Researcher: The target is a DUF6265 domain-containing protein from unclassified Sphingobacteriales: MKSSLLCMLLLTCAITELPAQHILTLMEGQRSPEAQPQDFAWLEGSWSAEIWDGTADEVWLPLAAEMMMGTFRFYTEGTIRFLELFTIRQEGNSVLLQVKHFNPDLTGWEDSNSSENFPLVYMEPHRAYFDGITYILRDPQTLDVYVLLNNEENDTPEEAVFHFSRR

The starting design is an 89-residue minibinder: MRRFSFRLVTISEEELARLSPEEKARKAGVTPEEIARLSPEQKAELAEKLADFGDGPFVRPASRDGDRVTLLIPEAAVRNYLKKLREAQ

Here is the predicted structure of the unmutated complex.
Amino acid sequence: MKSSLLCMLLLTCAITELPAQHILTLMEGQRSPEAQPQDFAWLEGSWSAEIWDGTADEVWLPLAAEMMMGTFRFYTEGTIRFLELFTIRQEGNSVLLQVKHFNPDLTGWEDSNSSENFPLVYMEPHRAYFDGITYILRDPQTLDVYVLLNNEENDTPEEAVFHFSRR
Amino acid sequence: MRRFSFRLVTISEEELARLSPEEKARKAGVTPEEIARLSPEQKAELAEKLADFGDGPFVRPASRDGDRVTLLIPEAAVRNYLKKLREAQ
Repeated sequence: MKSSLLCMLLLTCAITELPAQHILTLMEGQRSPEAQPQDFAWLEGSWSAEIWDGTADEVWLPLAAEMMMGTFRFYTEGTIRFLELFTIRQEGNSVLLQVKHFNPDLTGWEDSNSSENFPLVYMEPHRAYFDGITYILRDPQTLDVYVLLNNEENDTPEEAVFHFSRR
Repeated sequence: MRRFSFRLVTISEEELARLSPEEKARKAGVTPEEIARLSPEQKAELAEKLADFGDGPFVRPASRDGDRVTLLIPEAAVRNYLKKLREAQ
């Protein structure tokens, strides 16, 4: 029996270097699937999660004017740490999730003419995979949101999850 | 795929207190090459912006666990600040 163990070790090492299973990326040359903002109307609601010894609140307004829009805040120890505004809007034959971040005084993180942009990668009923952010409505009261963050220590991407409950 | 709006950095309170200005810049995502391209005045401005690392509104705590603190690094804000710093000179 010759060297099949080495091949299996190489395969397992390669697999352990892959990104987490909840996050998808849009590969170079890949186009976003056809979609419209109403495909994400199930995000509507007021959501709260406990994470990092603090609280994250997220609100999605009802679909209107062909746009989903929402906001987010994170706070710990009685202090707002940051805010977000975000939209899901039509872009060509698909949609784009755009996010801007703010300090509590509304000083923006991104340039005034820029945003963080997350094209759609894949979707199915109650599951939306944007390039680096995934939304999963597990049941009518539970929304899981996965985000890809960089680990400073070894520059390896890691996944964070917000386990939101509808309030 | 590398669309990060922020990073989380976990560090001991003791180590946090010992960070030099360059080490703060590195942890905020500024590379040694980018630092080397800055003028002395720009380096001083960057160091001042990061002076309250872990205590200020720019780089701030997200959580604590014992003697370790997890910092929220607003990478998009750092990138934007560095861009504006270079354009102002």

Where do they meet?

Modeller: The structures and binding effects here are all model predictions, not experimental findings. The binder's first strand runs beside target L149 to E152, with its F6 against target W52, F82, W109 and L149. Its second strand meets target D53 and R81, while its third strand and last helix cover target W109.

Researcher: What do F6M and A77Q do?

Modeller: The modelled interface improves, making this mutant the running best. M6 loses target W52, keeps the other hydrophobic neighbours and gains a backbone hydrogen bond to target N150. In the last helix, Q77 adds a hydrogen bond to target W109, which alanine's side chain cannot offer. Either edit could be responsible.

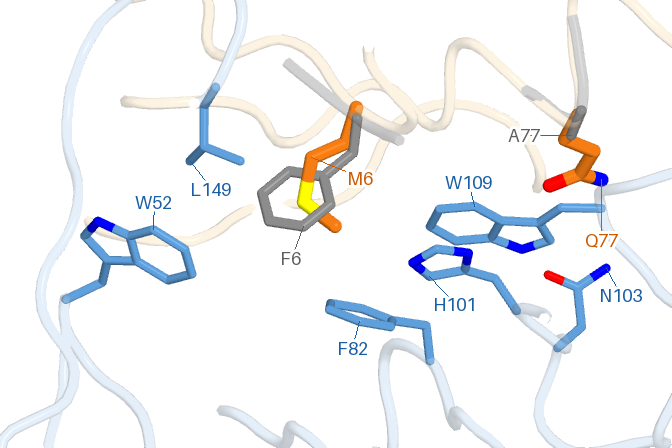
F6M and A77Q, with old side chains gray, new ones orange, and target residues including W52, F82 and W109 blue. Here and below, any dashes link polar atoms that lie close in one sampled model; the discussion ignores those that don't recur across predictions.

Researcher: And Q77K with N80S?

Modeller: They are predicted to diminish binding and are dropped. K77 hydrogen-bonds to target N103 instead of W109, while binder R60 loses its bonds to target N103 and the R81 backbone, perhaps through competition between positive side chains. The shorter S80 no longer reaches target D111.

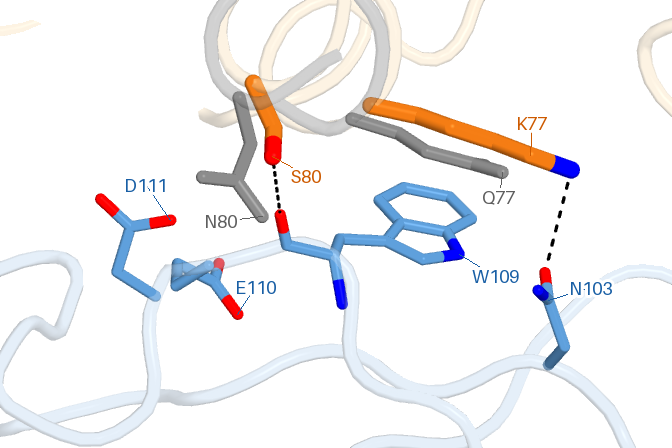
N80S and Q77K beside target N103, W109 and D111.

Researcher: What about L8F with R26K?

Modeller: The modelled interface deteriorates, so neither stays. In the first strand, F8 still touches target W52 but loses target L149 and the backbone bond to N150, suggesting that the ring disturbs strand pairing. K26, in the second helix, only grazes target E152.

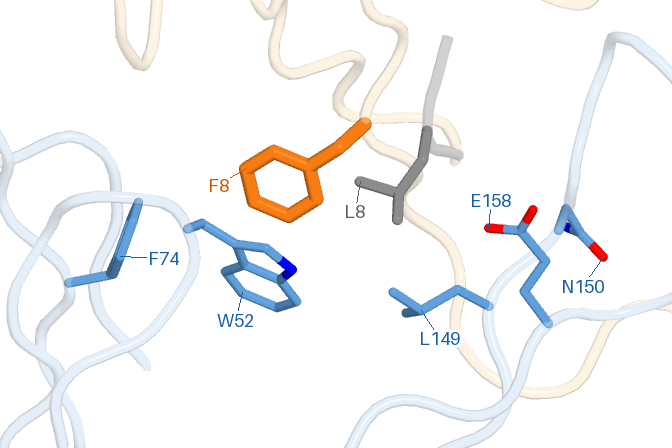
L8F near target W52, L149 and N150.

Researcher: How do M6W and S63L fare?

Modeller: Predicted binding is about unchanged, and the running best stands. W6 adds target W52 and V147 but loses the backbone bond to target N150, possibly an even trade. L63, in the second strand, touches target W52 and D53 just as serine does.

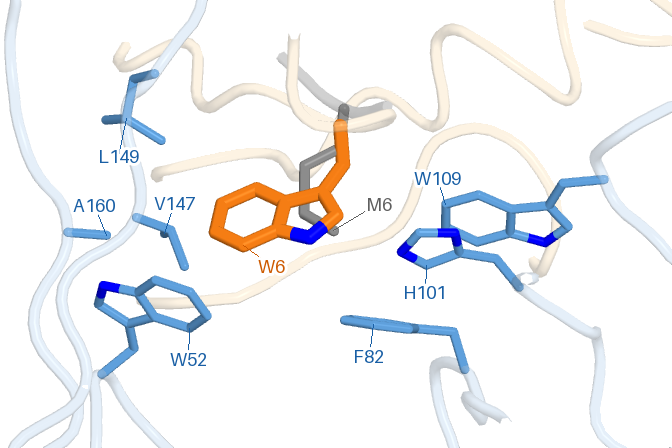
M6W among target W52, F82, W109, V147 and L149.

Researcher: And S63T with Q77T?

Modeller: The modelled interface deteriorates sharply, and both are discarded. T63 only brushes target W52 and D53, and T77 loses the hydrogen bond and most packing with target W109. Binder R60 also releases target R81 and N103. Short, branched threonine may be a poor substitute for glutamine in a helix.

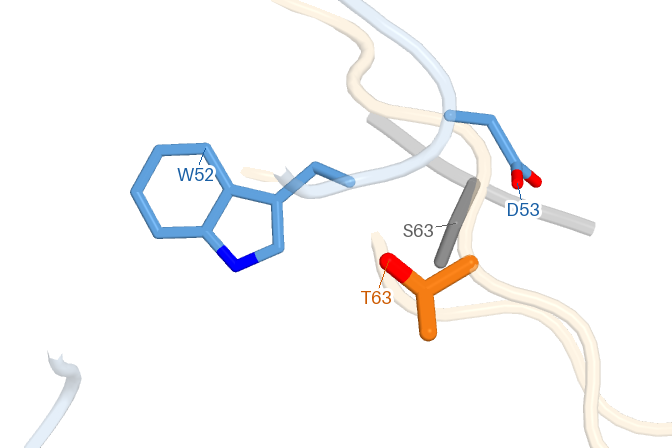
S63T beside target W52 and D53.

Researcher: What if R7W accompanies Q77K?

Modeller: This mutant is predicted to diminish binding and is set aside. W7 adds target N151 to its first-strand contacts with target N150 and E152. K77 again bonds to target N103 as binder R60 loses it, which casts suspicion on the lysine.

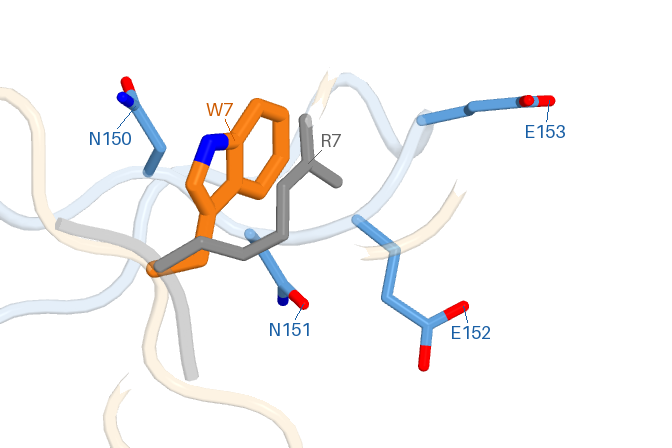
R7W alongside target N150, N151 and E152.

Researcher: And R7W with R60K?

Modeller: The modelled interface holds roughly level, and neither is adopted. Here W7 touches only target N150. In the second strand, K60 loses the bond to target R81's backbone but still lies against that residue and bonds to target N103. Another long, positive side chain apparently serves.

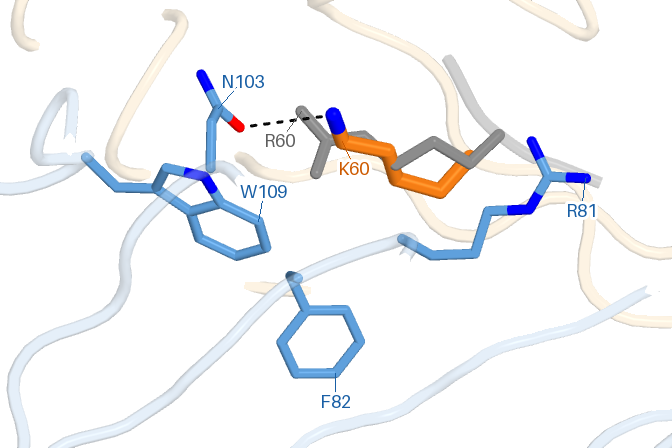
R60K near target R81, N103 and W109.

Researcher: What comes of K43R and P74A?

Modeller: They are predicted to boost binding and join the running best. Position 43, in the fourth helix, has no lasting target contact either way. A74, in the third strand, rests on target W109 as proline does, while binder Q77 loses its hydrogen bond there. The contacts don't explain the gain.

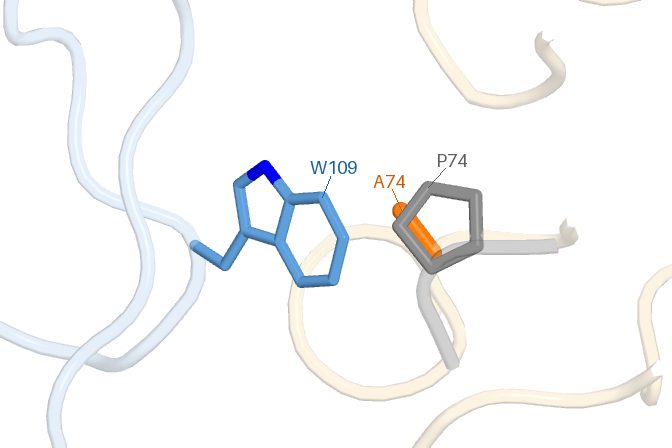
P74A against target W109.

Researcher: How about S5T with R64L?

Modeller: The modelled interface deteriorates, so both are left behind. In the opening loop, T5 trades a backbone hydrogen bond with target E116 for packing against target H101 and E116. Nearby, binder R2 and R3 lose contacts, so the loop may be shifting unfavorably. L64 retains the backbone bond to target D53.

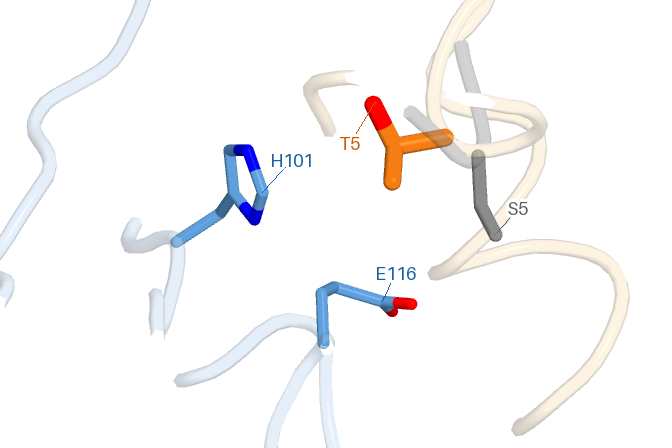
S5T beside target H101 and E116.

Researcher: And R60A with Q77P?

Modeller: That pair is predicted to diminish binding greatly and is dropped. A60 still touches target R81 but loses arginine's hydrogen bonds and its contact with target W109. P77 stays against target W109, though proline may strain the helix. Both could contribute.

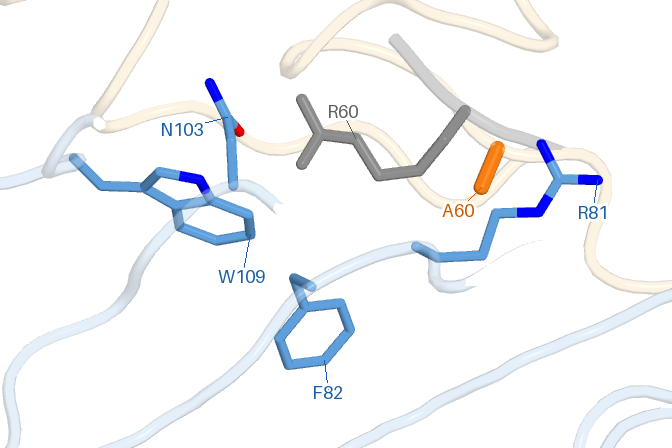
R60A near target R81, N103 and W109.

Researcher: What do E75L and Y81L do?

Modeller: The modelled interface improves, giving a new running best. Both lie in the last helix. L75 gives up glutamate's hydrogen bond to target N150 and hardly reaches it, while position 81 has no stable target contact before or after. The benefit may be indirect: binder R2 and F4 gain target L148, and R2 bonds to target D131's backbone, although binder R3 loses contacts.

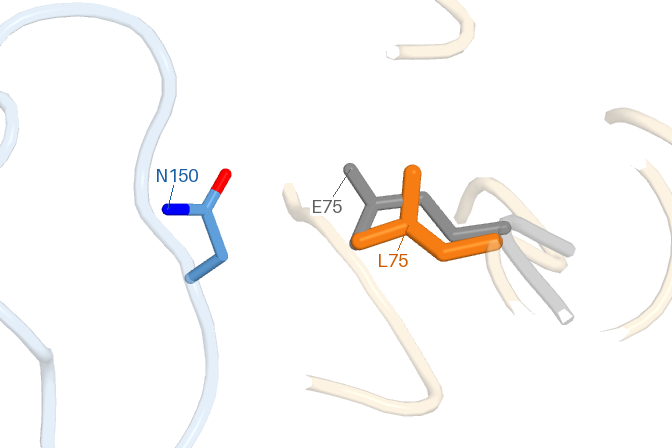
E75L beside target N150.

Researcher: And M6Y with A76F?

Modeller: The modelled interface deteriorates severely, and neither is kept. The binder cannot be placed reliably, so its new contacts are unknown. M6 and A76 both adjoin target W109, where the added rings may crowd, or tyrosine's hydroxyl may suit the hydrophobic surroundings poorly.

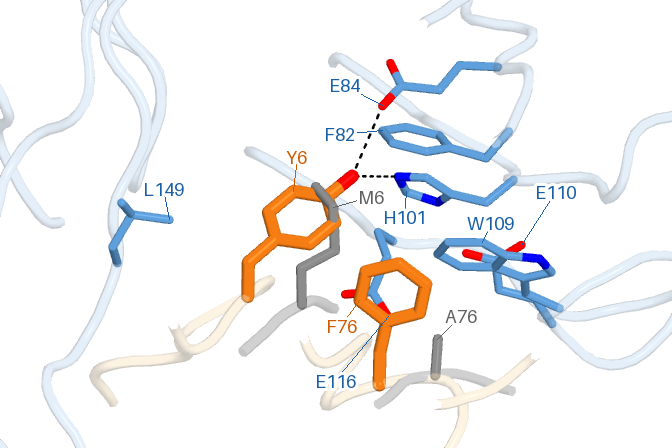
M6Y and A76F with target F82, W109, E110 and L149.

Researcher: What about R7Y with D55Q?

Modeller: These are predicted to diminish binding markedly, so the running best stays. Y7 exchanges target N150 for E152, and binder L8 loses its backbone bonds to both. In a loop, neutral Q55 forfeits aspartate's salt bridge to target R81. Lost strand pairing and lost charge attraction are both plausible causes.

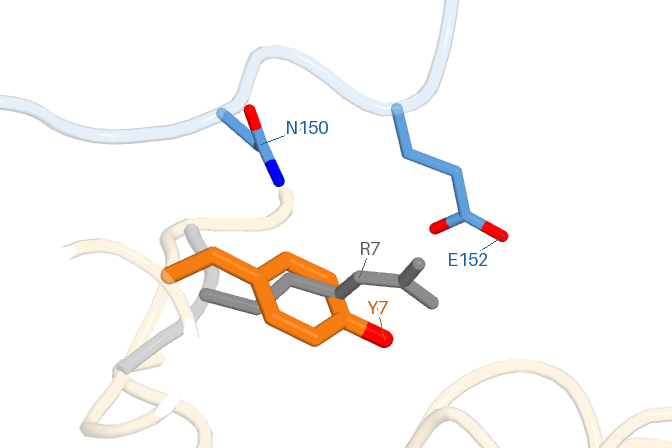
R7Y alongside target N150 and E152.

Researcher: How do K27H and A62L compare?

Modeller: Predicted binding is much the same, and neither is carried forward. In the second helix, H27 replaces a salt bridge to target E152 with a hydrogen bond. In the second strand, L62 keeps target W52 and adds target F74, perhaps offsetting its lost backbone bond to target D53.

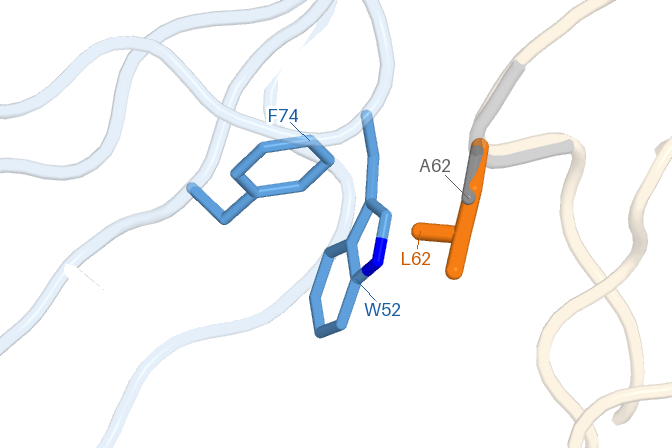
A62L against target W52 and F74.

Researcher: And A62W with A74L?

Modeller: The modelled interface deteriorates drastically, with no dependable placement of the binder, and both are discarded. The alanines sit against target W52 and W109 respectively, so enlarging both may prevent a close fit.

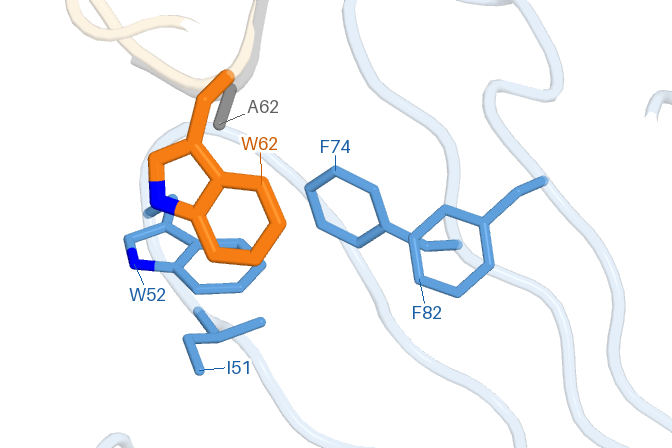
A62W, laid onto the earlier design's pose, with target I51, W52, F74 and F82.

Researcher: Which design is best overall?

Modeller: The one carrying F6M, K43R, P74A, E75L, A77Q and Y81L. Its modelled interface improves greatly on the start and is confidently predicted: MRRFSMRLVTISEEELARLSPEEKARKAGVTPEEIARLSPEQRAELAEKLADFGDGPFVRPASRDGDRVTLLIALAQVRNLLKKLREAQ

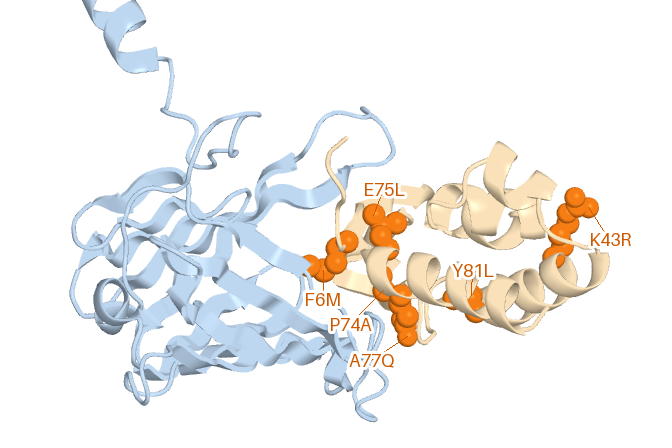
The final complex, with the target pale blue, the binder pale orange and side chains that differ from the start as orange spheres.

Researcher: What does this target want from a binder?

Modeller: Because the edits come in pairs, individual preferences are inferences. The predictions favor backbone pairing with target N150 and E152 through flexible, hydrophobic M6 and L8, with aromatic F4 alongside and R7 bonding to target N150. They favor a long, positive residue at binder position 60 reaching target R81 and N103, an acid at 55 facing target R81, and a hydrogen-bond donor at 27 for target E152. Small A62 permits pairing with target D53, while small A74 and A76 and the amides Q77 and N80 suit target W109.

The predictions argue against lysine, threonine or proline at binder position 77, shortening 60 or 80, and edits that unpair the first strand. Extra bulk is tolerated as W6 or L62, but is best avoided as Y6 with F76, or W62 with L74.